Scientist: An exposed phenylalanine on a target helix, with binder side chains gathered around it, marks this site. The target is a region of a DNA polymerase beta domain protein from Spirosoma, and the binder is a helical minibinder of 73 residues.

The target sequence is: MTDEQFLQAVKRQVCELDPQAEVWLFGSRARGDARDDSDWDFFVLTDKPVNWTYKRQLRDHLYDVGFNTNHIISTIIQSTKDVPFLAATDLYQNVMDEGKRL

The starting design is: MNRNLTLYQVERIKDLLFEAMGAEDSDELREGLEELVEDYKNGDMDAIEEYKSDFSDEDYDLFIIYLALLAEQ

In silico complex, binder last:
């Protein structure tokens, strides 16, 4: 599975749970300075309220993709309504500047 | 004080607040967090310091950094 096929599989699984969710690749894989053992960092924005059930379901949807590719998937899951609380720390802007929307 | 947090540290602090507040979802967490930020801006540390028993010392320090950053926006 190529990196592009992997990214599309991740997006497909997130969208199966939540068709309106935005999925961004960020971190070293998006910057191009990753090591072979670096995590694949994904930032997920949803217009649904986020709770423990939503986070668990989303991470369960990604489990097989990570296992079958031997990739370590890490997720940050936030409501779109919480973006101002990320923007105050410049963290959101860093994802938008260096990240890849899938 | 310029302290940087990572996205993972912010998510960790929000998860801890989620549990400690007994929030049902991110909407309730956001409302509780807005109240704590307002308390911080006013120098009212009473409710904020009650979280010391729910957090490790390291997590509480990150929580205070997060409130300070939010208060400055």
């Amino acid at each position: 599975m190529t990196d592009e096929q992997f990214l599309q599989a991740v997006k497909r699984q997130v969208c199966e749970l939540d068709p309106q969710a935005e999925v961004w690749l960020f971190g070293s894989r998006a910057r191009g300075d990753a090591r072979d053992d670096s995590d694949w960092d994904f930032f997920v924005l949803t217009d649904k309220p986020v709770n423990w059930t939503y986070k668990r379901q989303l991470r369960d949807h990604l489990y097989d993709v990570g296992f079958n590719t031997n990739h370590i998937i890490s997720t940050i899951i936030q409501s779109t309504k919480d973006v101002p609380f990320l923007a105050a720390t410049d963290l959101y802007q860093n994802v938008m500047d260096e990240g890849k929307r899938l | 004080m310029n302290r940087n947090l990572t996205l993972y540290q912010v998510e960790r602090i929000k998860d801890l607040l989620f549990e400690a507040m007994g929030a049902e979802d991110s909407d309730e967490l956001r409302e509780g967090l807005e109240e704590l930020v307002e308390d911080y801006k006013n120098g009212d540390m009473d409710a904020i310091e009650e979280y010391k028993s729910d957090f490790s010392d390291e997590d509480y320090d990150l929580f205070i950094i997060y409130l300070a950053l939010l208060a400055e926006q």

How do they fit together?

Colleague: The structures are predicted, and each outcome comes from comparing computed assessments of the interface, so nothing here is measured. That phenylalanine is target Phe85, which meets the binder's second and fourth helices. On the binder's first helix, Leu7 and Tyr8 cover a hydrophobic patch around target Phe26 and Ile76, while Glu11 and Asp15 pair with target Lys55.

Scientist: What happens in the first trial, with the binder substitution Tyr8Arg?

Colleague: The calculation disfavors it. The tyrosine lies against target Phe26, Ser74 and Ile76 and hydrogen-bonds to Asp41. Arginine keeps the Ile76 contact and bonds to Ser74 and the Thr75 backbone, but leaves Phe26 and Asp41. Binder Leu7 loses Phe26 too. The new polar contacts apparently cannot replace the ring's fit.

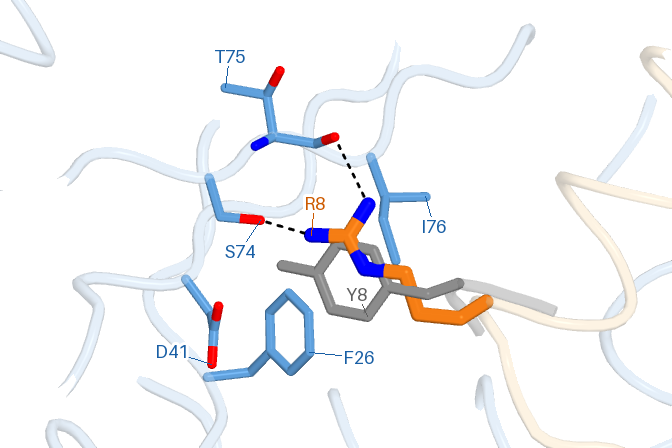
Tyr8Arg is shown with the old side chain in gray, the new one in orange, and target residues including Phe26, Asp41 and Ile76 in blue. Each close-up shows one of several predicted models, with close polar atoms joined by dashes; the text follows the consensus of the predictions, so the two can differ.

Scientist: And Lys14Ile, farther along that helix?

Colleague: It is strongly disfavored. Lysine hydrogen-bonds to target Gln78 and forms a salt bridge with Asp82. With isoleucine, the binder cannot be placed reliably, so there are no new contacts to interpret. A branched hydrocarbon probably suits these polar partners poorly.

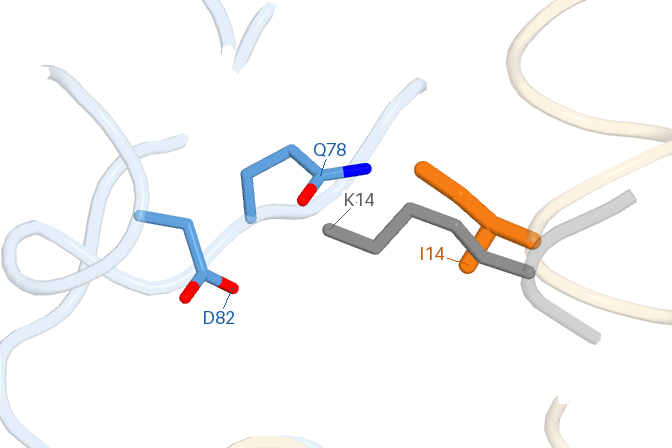
Lys14Ile is shown beside target Gln78 and Asp82.

Scientist: How does Tyr8Ser fare?

Colleague: The calculation goes heavily against it, and the starting sequence remains our working design. The predicted arrangement is too uncertain to describe. Serine has a hydroxyl, but presumably lacks the reach to bond to target Asp41 and the bulk to cover Phe26 and Ile76.

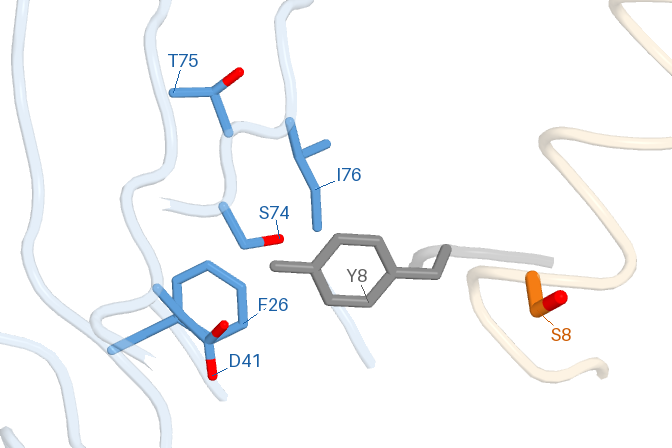
Tyr8Ser appears with target Phe26, Asp41, Ser74 and Ile76.

Scientist: What about Lys14Gln?

Colleague: That is favored, and it enters the working design. Glutamine keeps the hydrogen bond to target Gln78 while giving up the salt bridge to Asp82. Taken with the isoleucine result, this suggests that the position needs hydrogen bonding more than charge, although the contacts do not show why glutamine surpasses lysine.

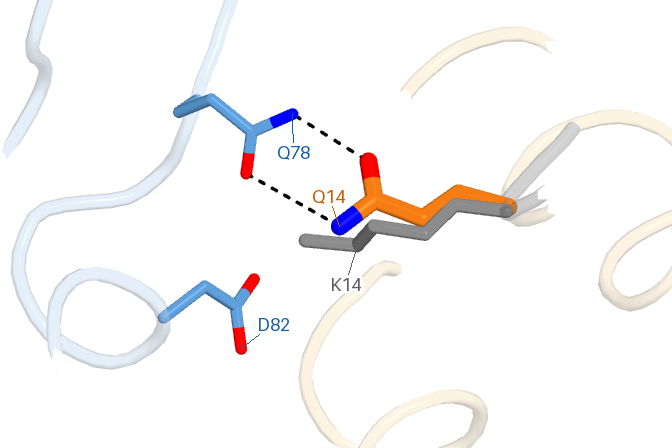
Lys14Gln is drawn with target Gln78 and Asp82.

Scientist: With Gln14 in place, what does Tyr8Arg do?

Colleague: It is disfavored here too, so tyrosine stays. Arginine now forms a salt bridge with target Asp41, alongside contacts with Ser74, Thr75 and Ile76, yet it misses Phe26. Even pairing with the acid seems insufficient to offset the lost aromatic packing.

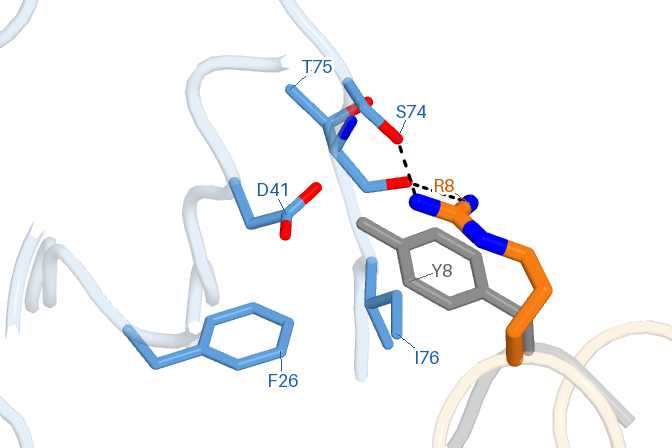
Tyr8Arg is shown among target Phe26, Asp41, Ser74, Thr75 and Ile76.

Scientist: What comes of Leu5Ile, in the loop before the first helix?

Colleague: The calculation is essentially indifferent, and leucine is retained. It only grazes target Thr89 and Leu91, and isoleucine only grazes Leu91. Moving a branch probably matters little at the rim of the interface.

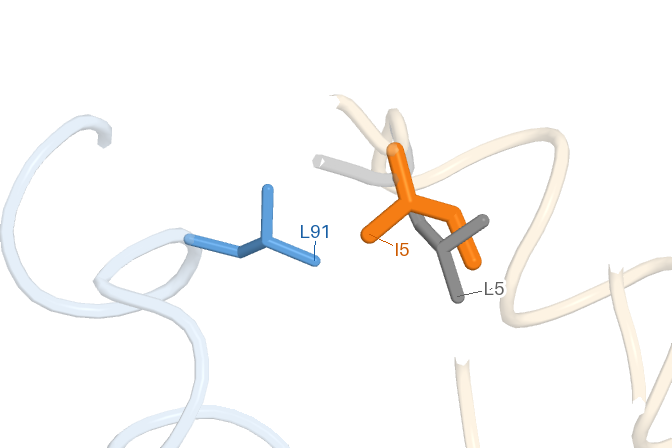
Leu5Ile appears near target Leu91.

Scientist: And Asp27Glu, in the binder's second helix?

Colleague: This substitution is disfavored. Both acids form a salt bridge with target Lys81, but glutamate loses the contact with Pro49, and binder Arg30 stops resting against Lys81. The extra methylene may disturb a closely fitted corner even though the charge is conserved.

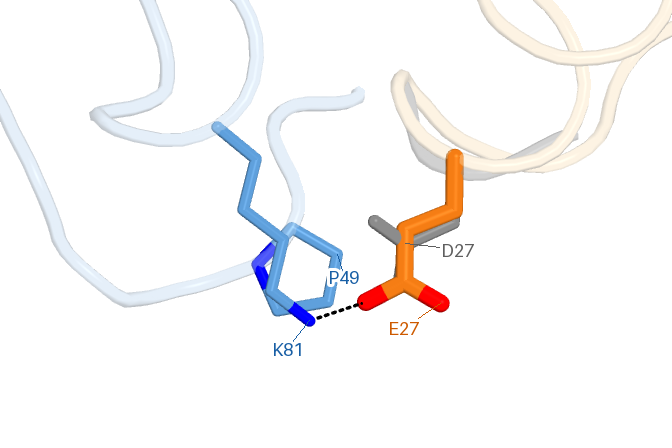
Asp27Glu is shown with target Pro49 and Lys81.

Scientist: How does Glu11Tyr compare?

Colleague: It comes out about level, so Glu11 stays. Glutamate forms salt bridges with target Lys55 and Arg59, touches Ile76 and hydrogen-bonds to the Ile77 backbone. Tyrosine loses the salt bridges but keeps the other contacts, bonds to Lys55 and lies against Lys55 and Ile77. Binder Tyr66 also gains contact with target Thr89. Added packing plausibly balances the lost charge pairing.

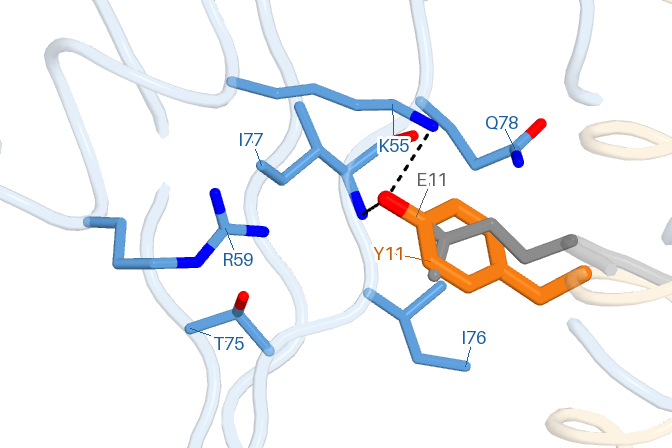
Glu11Tyr is drawn with target Lys55, Arg59, Ile76 and Ile77.

Scientist: What does Phe18Glu do, on the first helix?

Colleague: It is neither favored nor disfavored to any clear degree, and is not kept. Phenylalanine rests against target Asn51 and Trp52, whereas glutamate only brushes them and Val50. That suggests the ring contributes little overall, despite having an aromatic neighbor.

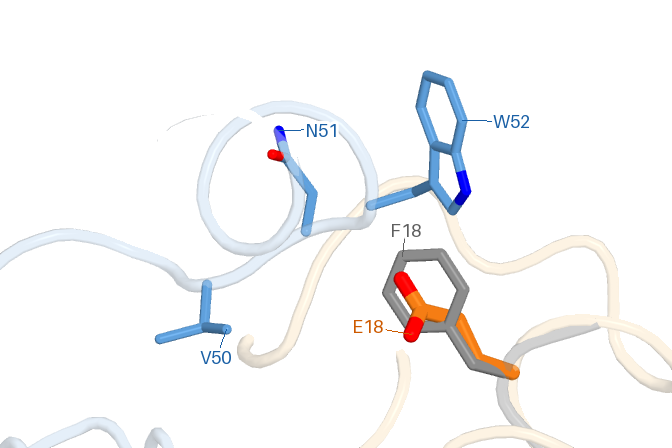
Phe18Glu appears beside target Val50, Asn51 and Trp52.

Scientist: What is the result for Leu7Tyr?

Colleague: The calculation disfavors it. Leucine nestles among target Phe26, Phe43, Ile76 and Leu91. Tyrosine leaves both phenylalanines, reaches Leu86 and hydrogen-bonds to Gln78, and the binder shifts. Binder Val10 and Tyr66 gain contacts, but Tyr8 loses target Phe26, Asp41 and Ile76. The larger, more polar side chain seems to fit this pocket poorly, at its neighbor's expense.

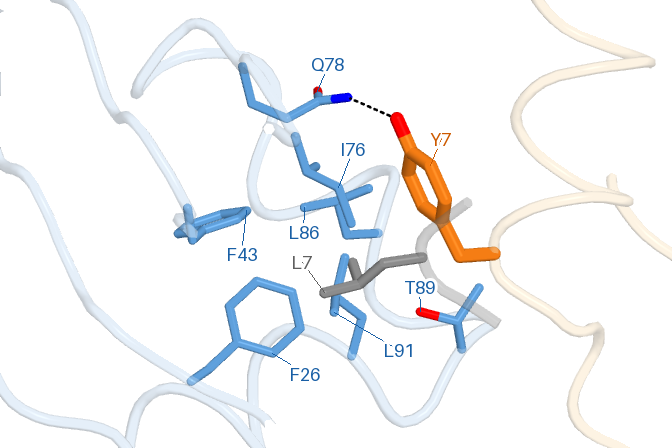
Leu7Tyr is shown among target Phe26, Phe43, Ile76, Gln78, Leu86 and Leu91.

Scientist: And Tyr8Met?

Colleague: Tyrosine is favored over it. Methionine makes only a glancing contact with target Ile76, losing the packing against Phe26 and Ser74 and the hydrogen bond to Asp41. Hydrophobicity alone appears inadequate where tyrosine offers a flat ring with a polar tip.

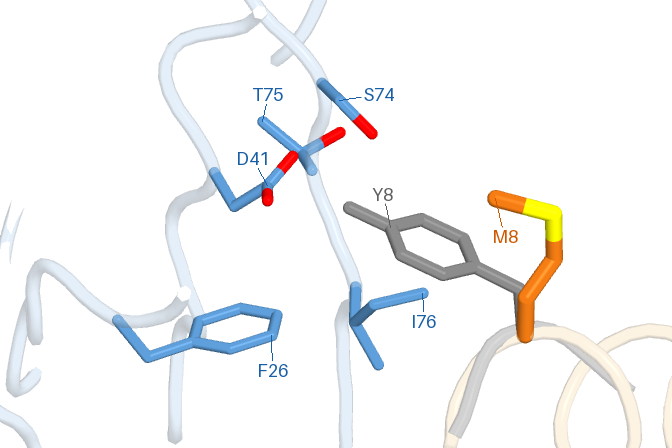
Tyr8Met is drawn with target Phe26, Asp41, Ser74 and Ile76.

Scientist: What happens with Tyr66Trp, in the fourth helix?

Colleague: The calculation favors it, and it joins Gln14 in the working design. Just before this substitution, Tyr66 only skims target Phe85. Tryptophan forms a hydrogen bond to that residue's backbone. Its indole NH is a donor suited to a backbone carbonyl, which may account for the gain.

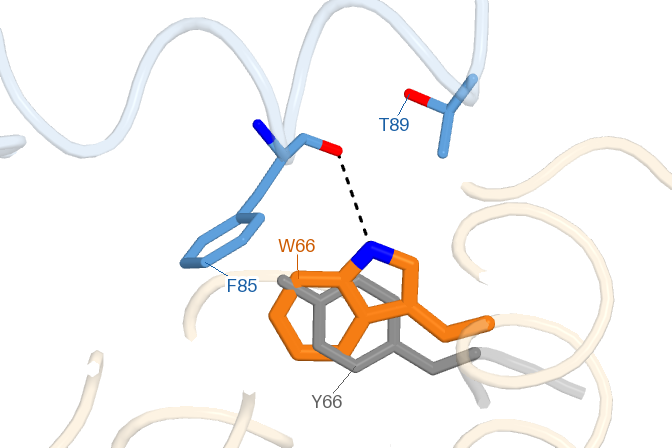
Tyr66Trp appears with target Phe85 and Thr89.

Scientist: How does Phe18Met fare?

Colleague: It is favored and carried forward. The ring's packing against target Asn51 and Trp52 gives way to a faint contact with Val50. Binder Asp15 also loses Trp52, while binder Glu11 gains packing against target Lys55. A flexible side chain may let the helix settle differently, but glutamate also removes the ring and brings no gain, so the contacts do not fully explain this.

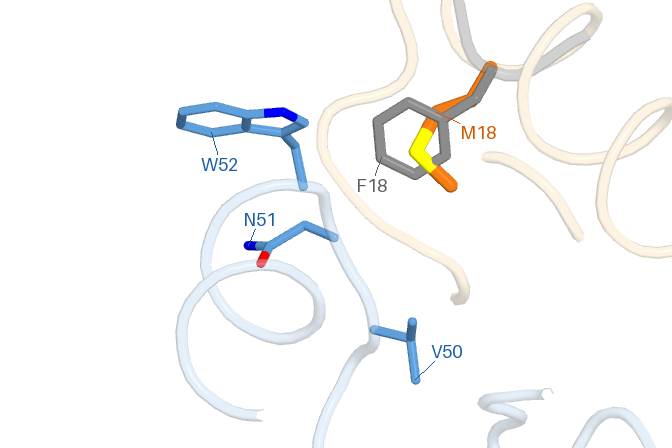
Phe18Met is shown beside target Val50, Asn51 and Trp52.

Scientist: What about Asp25Tyr, in the loop between the first and second helices?

Colleague: That trial is disfavored. Tyrosine keeps aspartate's contact with target Pro49 and adds Asn51, but binder Asp27 loses its salt bridge to target Lys81. The extra packing probably fails to repay the disruption nearby.

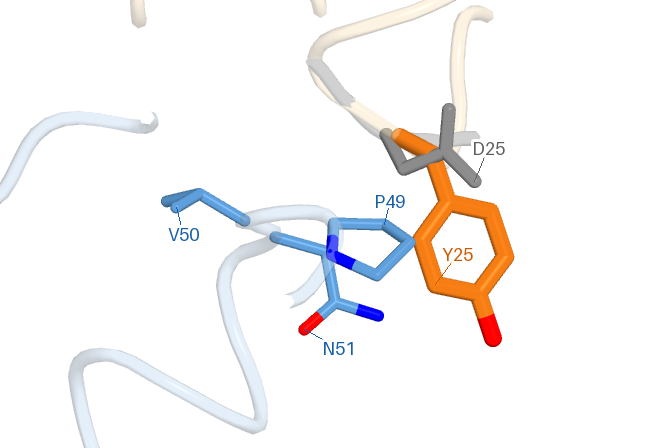
Asp25Tyr is drawn with target Pro49, Val50 and Asn51.

Scientist: And Tyr8Arg, now that the working design has Trp66 and Met18?

Colleague: Again the calculation disfavors it. Arginine bonds to target Ser74 and the Thr75 backbone and touches Ile76, but loses Phe26 and Asp41. Here it also approaches the positive charge of target Arg59. Repulsion may add to the cost, though the loss common to every arginine trial is the Phe26 contact.

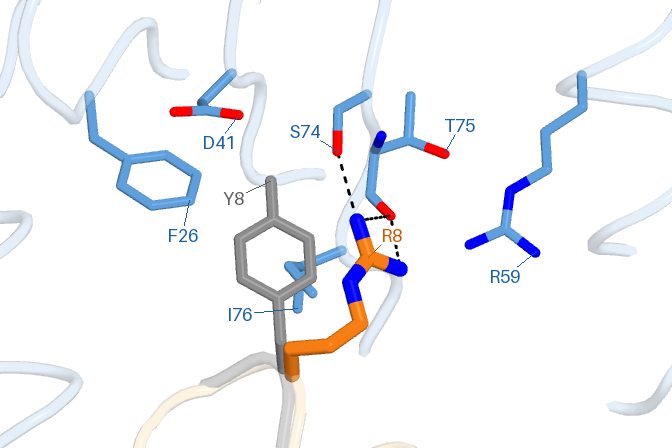
Tyr8Arg appears among target Phe26, Asp41, Arg59, Ser74 and Ile76.

Scientist: What does Glu34Ile do, in the second helix?

Colleague: It makes no appreciable difference, and glutamate stays. Either side chain lies against target Phe85, so that contact seems not to need a charge. Binder Leu69 gains contact with target Thr89 while binder Trp66 loses its hydrogen bond, changes that may cancel or simply be small.

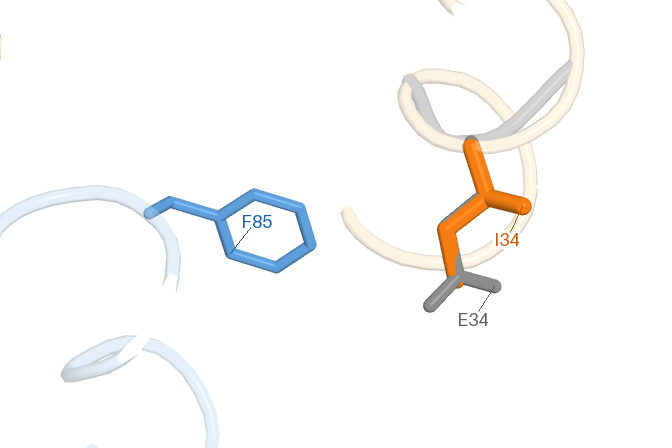
Glu34Ile is shown with target Phe85.

Scientist: How about Ile13Val, in the first helix?

Colleague: The calculation has no real preference, so isoleucine remains. Neither residue makes a lasting contact with the target. The bond from binder Trp66 to the target Phe85 backbone disappears here too without an evident penalty, which cautions against crediting tryptophan's advantage to that bond alone.

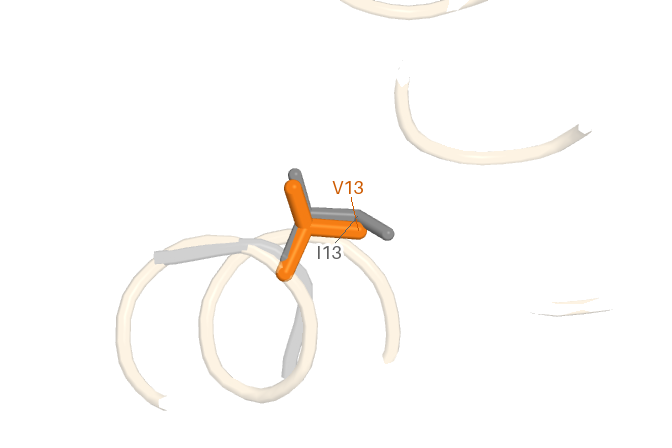
Ile13Val is shown with no target residue close enough to draw.

Scientist: And Ala68Glu, in the fourth helix?

Colleague: The outcome is about unchanged, and alanine is kept. Neither side chain consistently reaches the target, which probably explains why the added charge is tolerated.

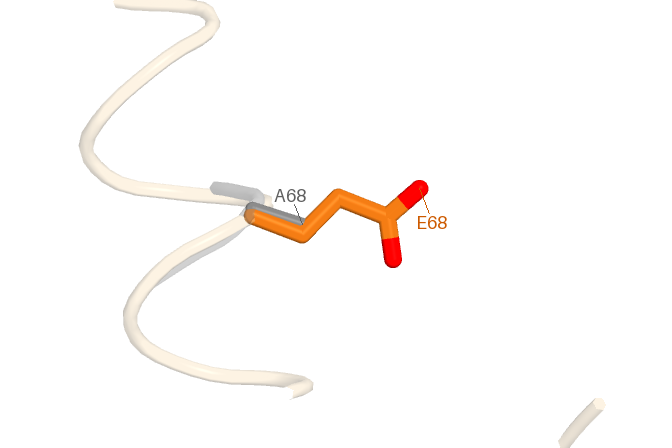
Ala68Glu appears without target residues, as none lies near enough to draw.

Scientist: Which design comes out best overall?

Colleague: It is Lys14Gln/Phe18Met/Tyr66Trp, which the calculation favors over the start by a wide margin. Its interface is predicted with confidence, though whether it really binds is unknown.

Its sequence is: MNRNLTLYQVERIQDLLMEAMGAEDSDELREGLEELVEDYKNGDMDAIEEYKSDFSDEDYDLFIIWLALLAEQ

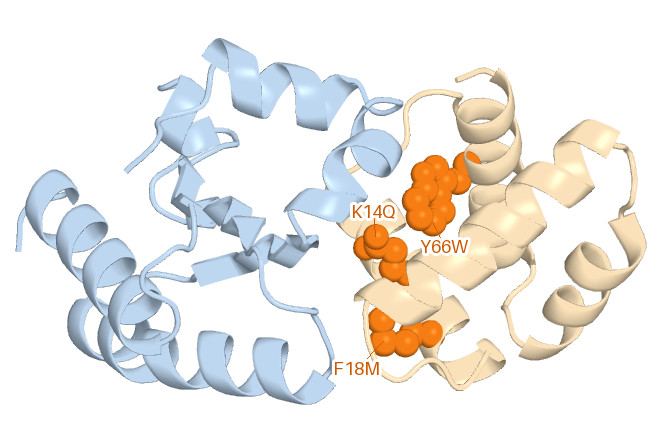
The whole final complex is shown with the target in pale blue, the binder in pale orange, and the Lys14Gln/Phe18Met/Tyr66Trp side chains as orange spheres.

Scientist: So what does this target want from a binder?

Colleague: The predictions favor a closely fitted first helix. That means a leucine at binder position 7, in the pocket lined by target Phe26, Phe43, Ile76 and Leu91, and a tyrosine at 8, covering Phe26 while bonding to Asp41. At binder position 11, glutamate or tyrosine can engage target Lys55 and the Ile77 backbone. Position 14 does best with glutamine, a neutral hydrogen-bonding partner for target Gln78, and position 18 with methionine, for less certain reasons.

Around target Phe85, they favor tryptophan over tyrosine at binder position 66, with Arg30, Leu33, Glu34 and Leu70 supplying the packing. The short acid Asp27 is preferred opposite target Lys81. Binder Ser26 bonds to the backbone of target Val50, although no trial tests its importance.

The choices the predictions discourage are arginine, serine or methionine at binder position 8, isoleucine at 14, and the larger side chains tried at 7, 25 and 27. Each of those larger residues costs a neighbor some of its contacts, so a substitution is best judged by what it does to the whole interface.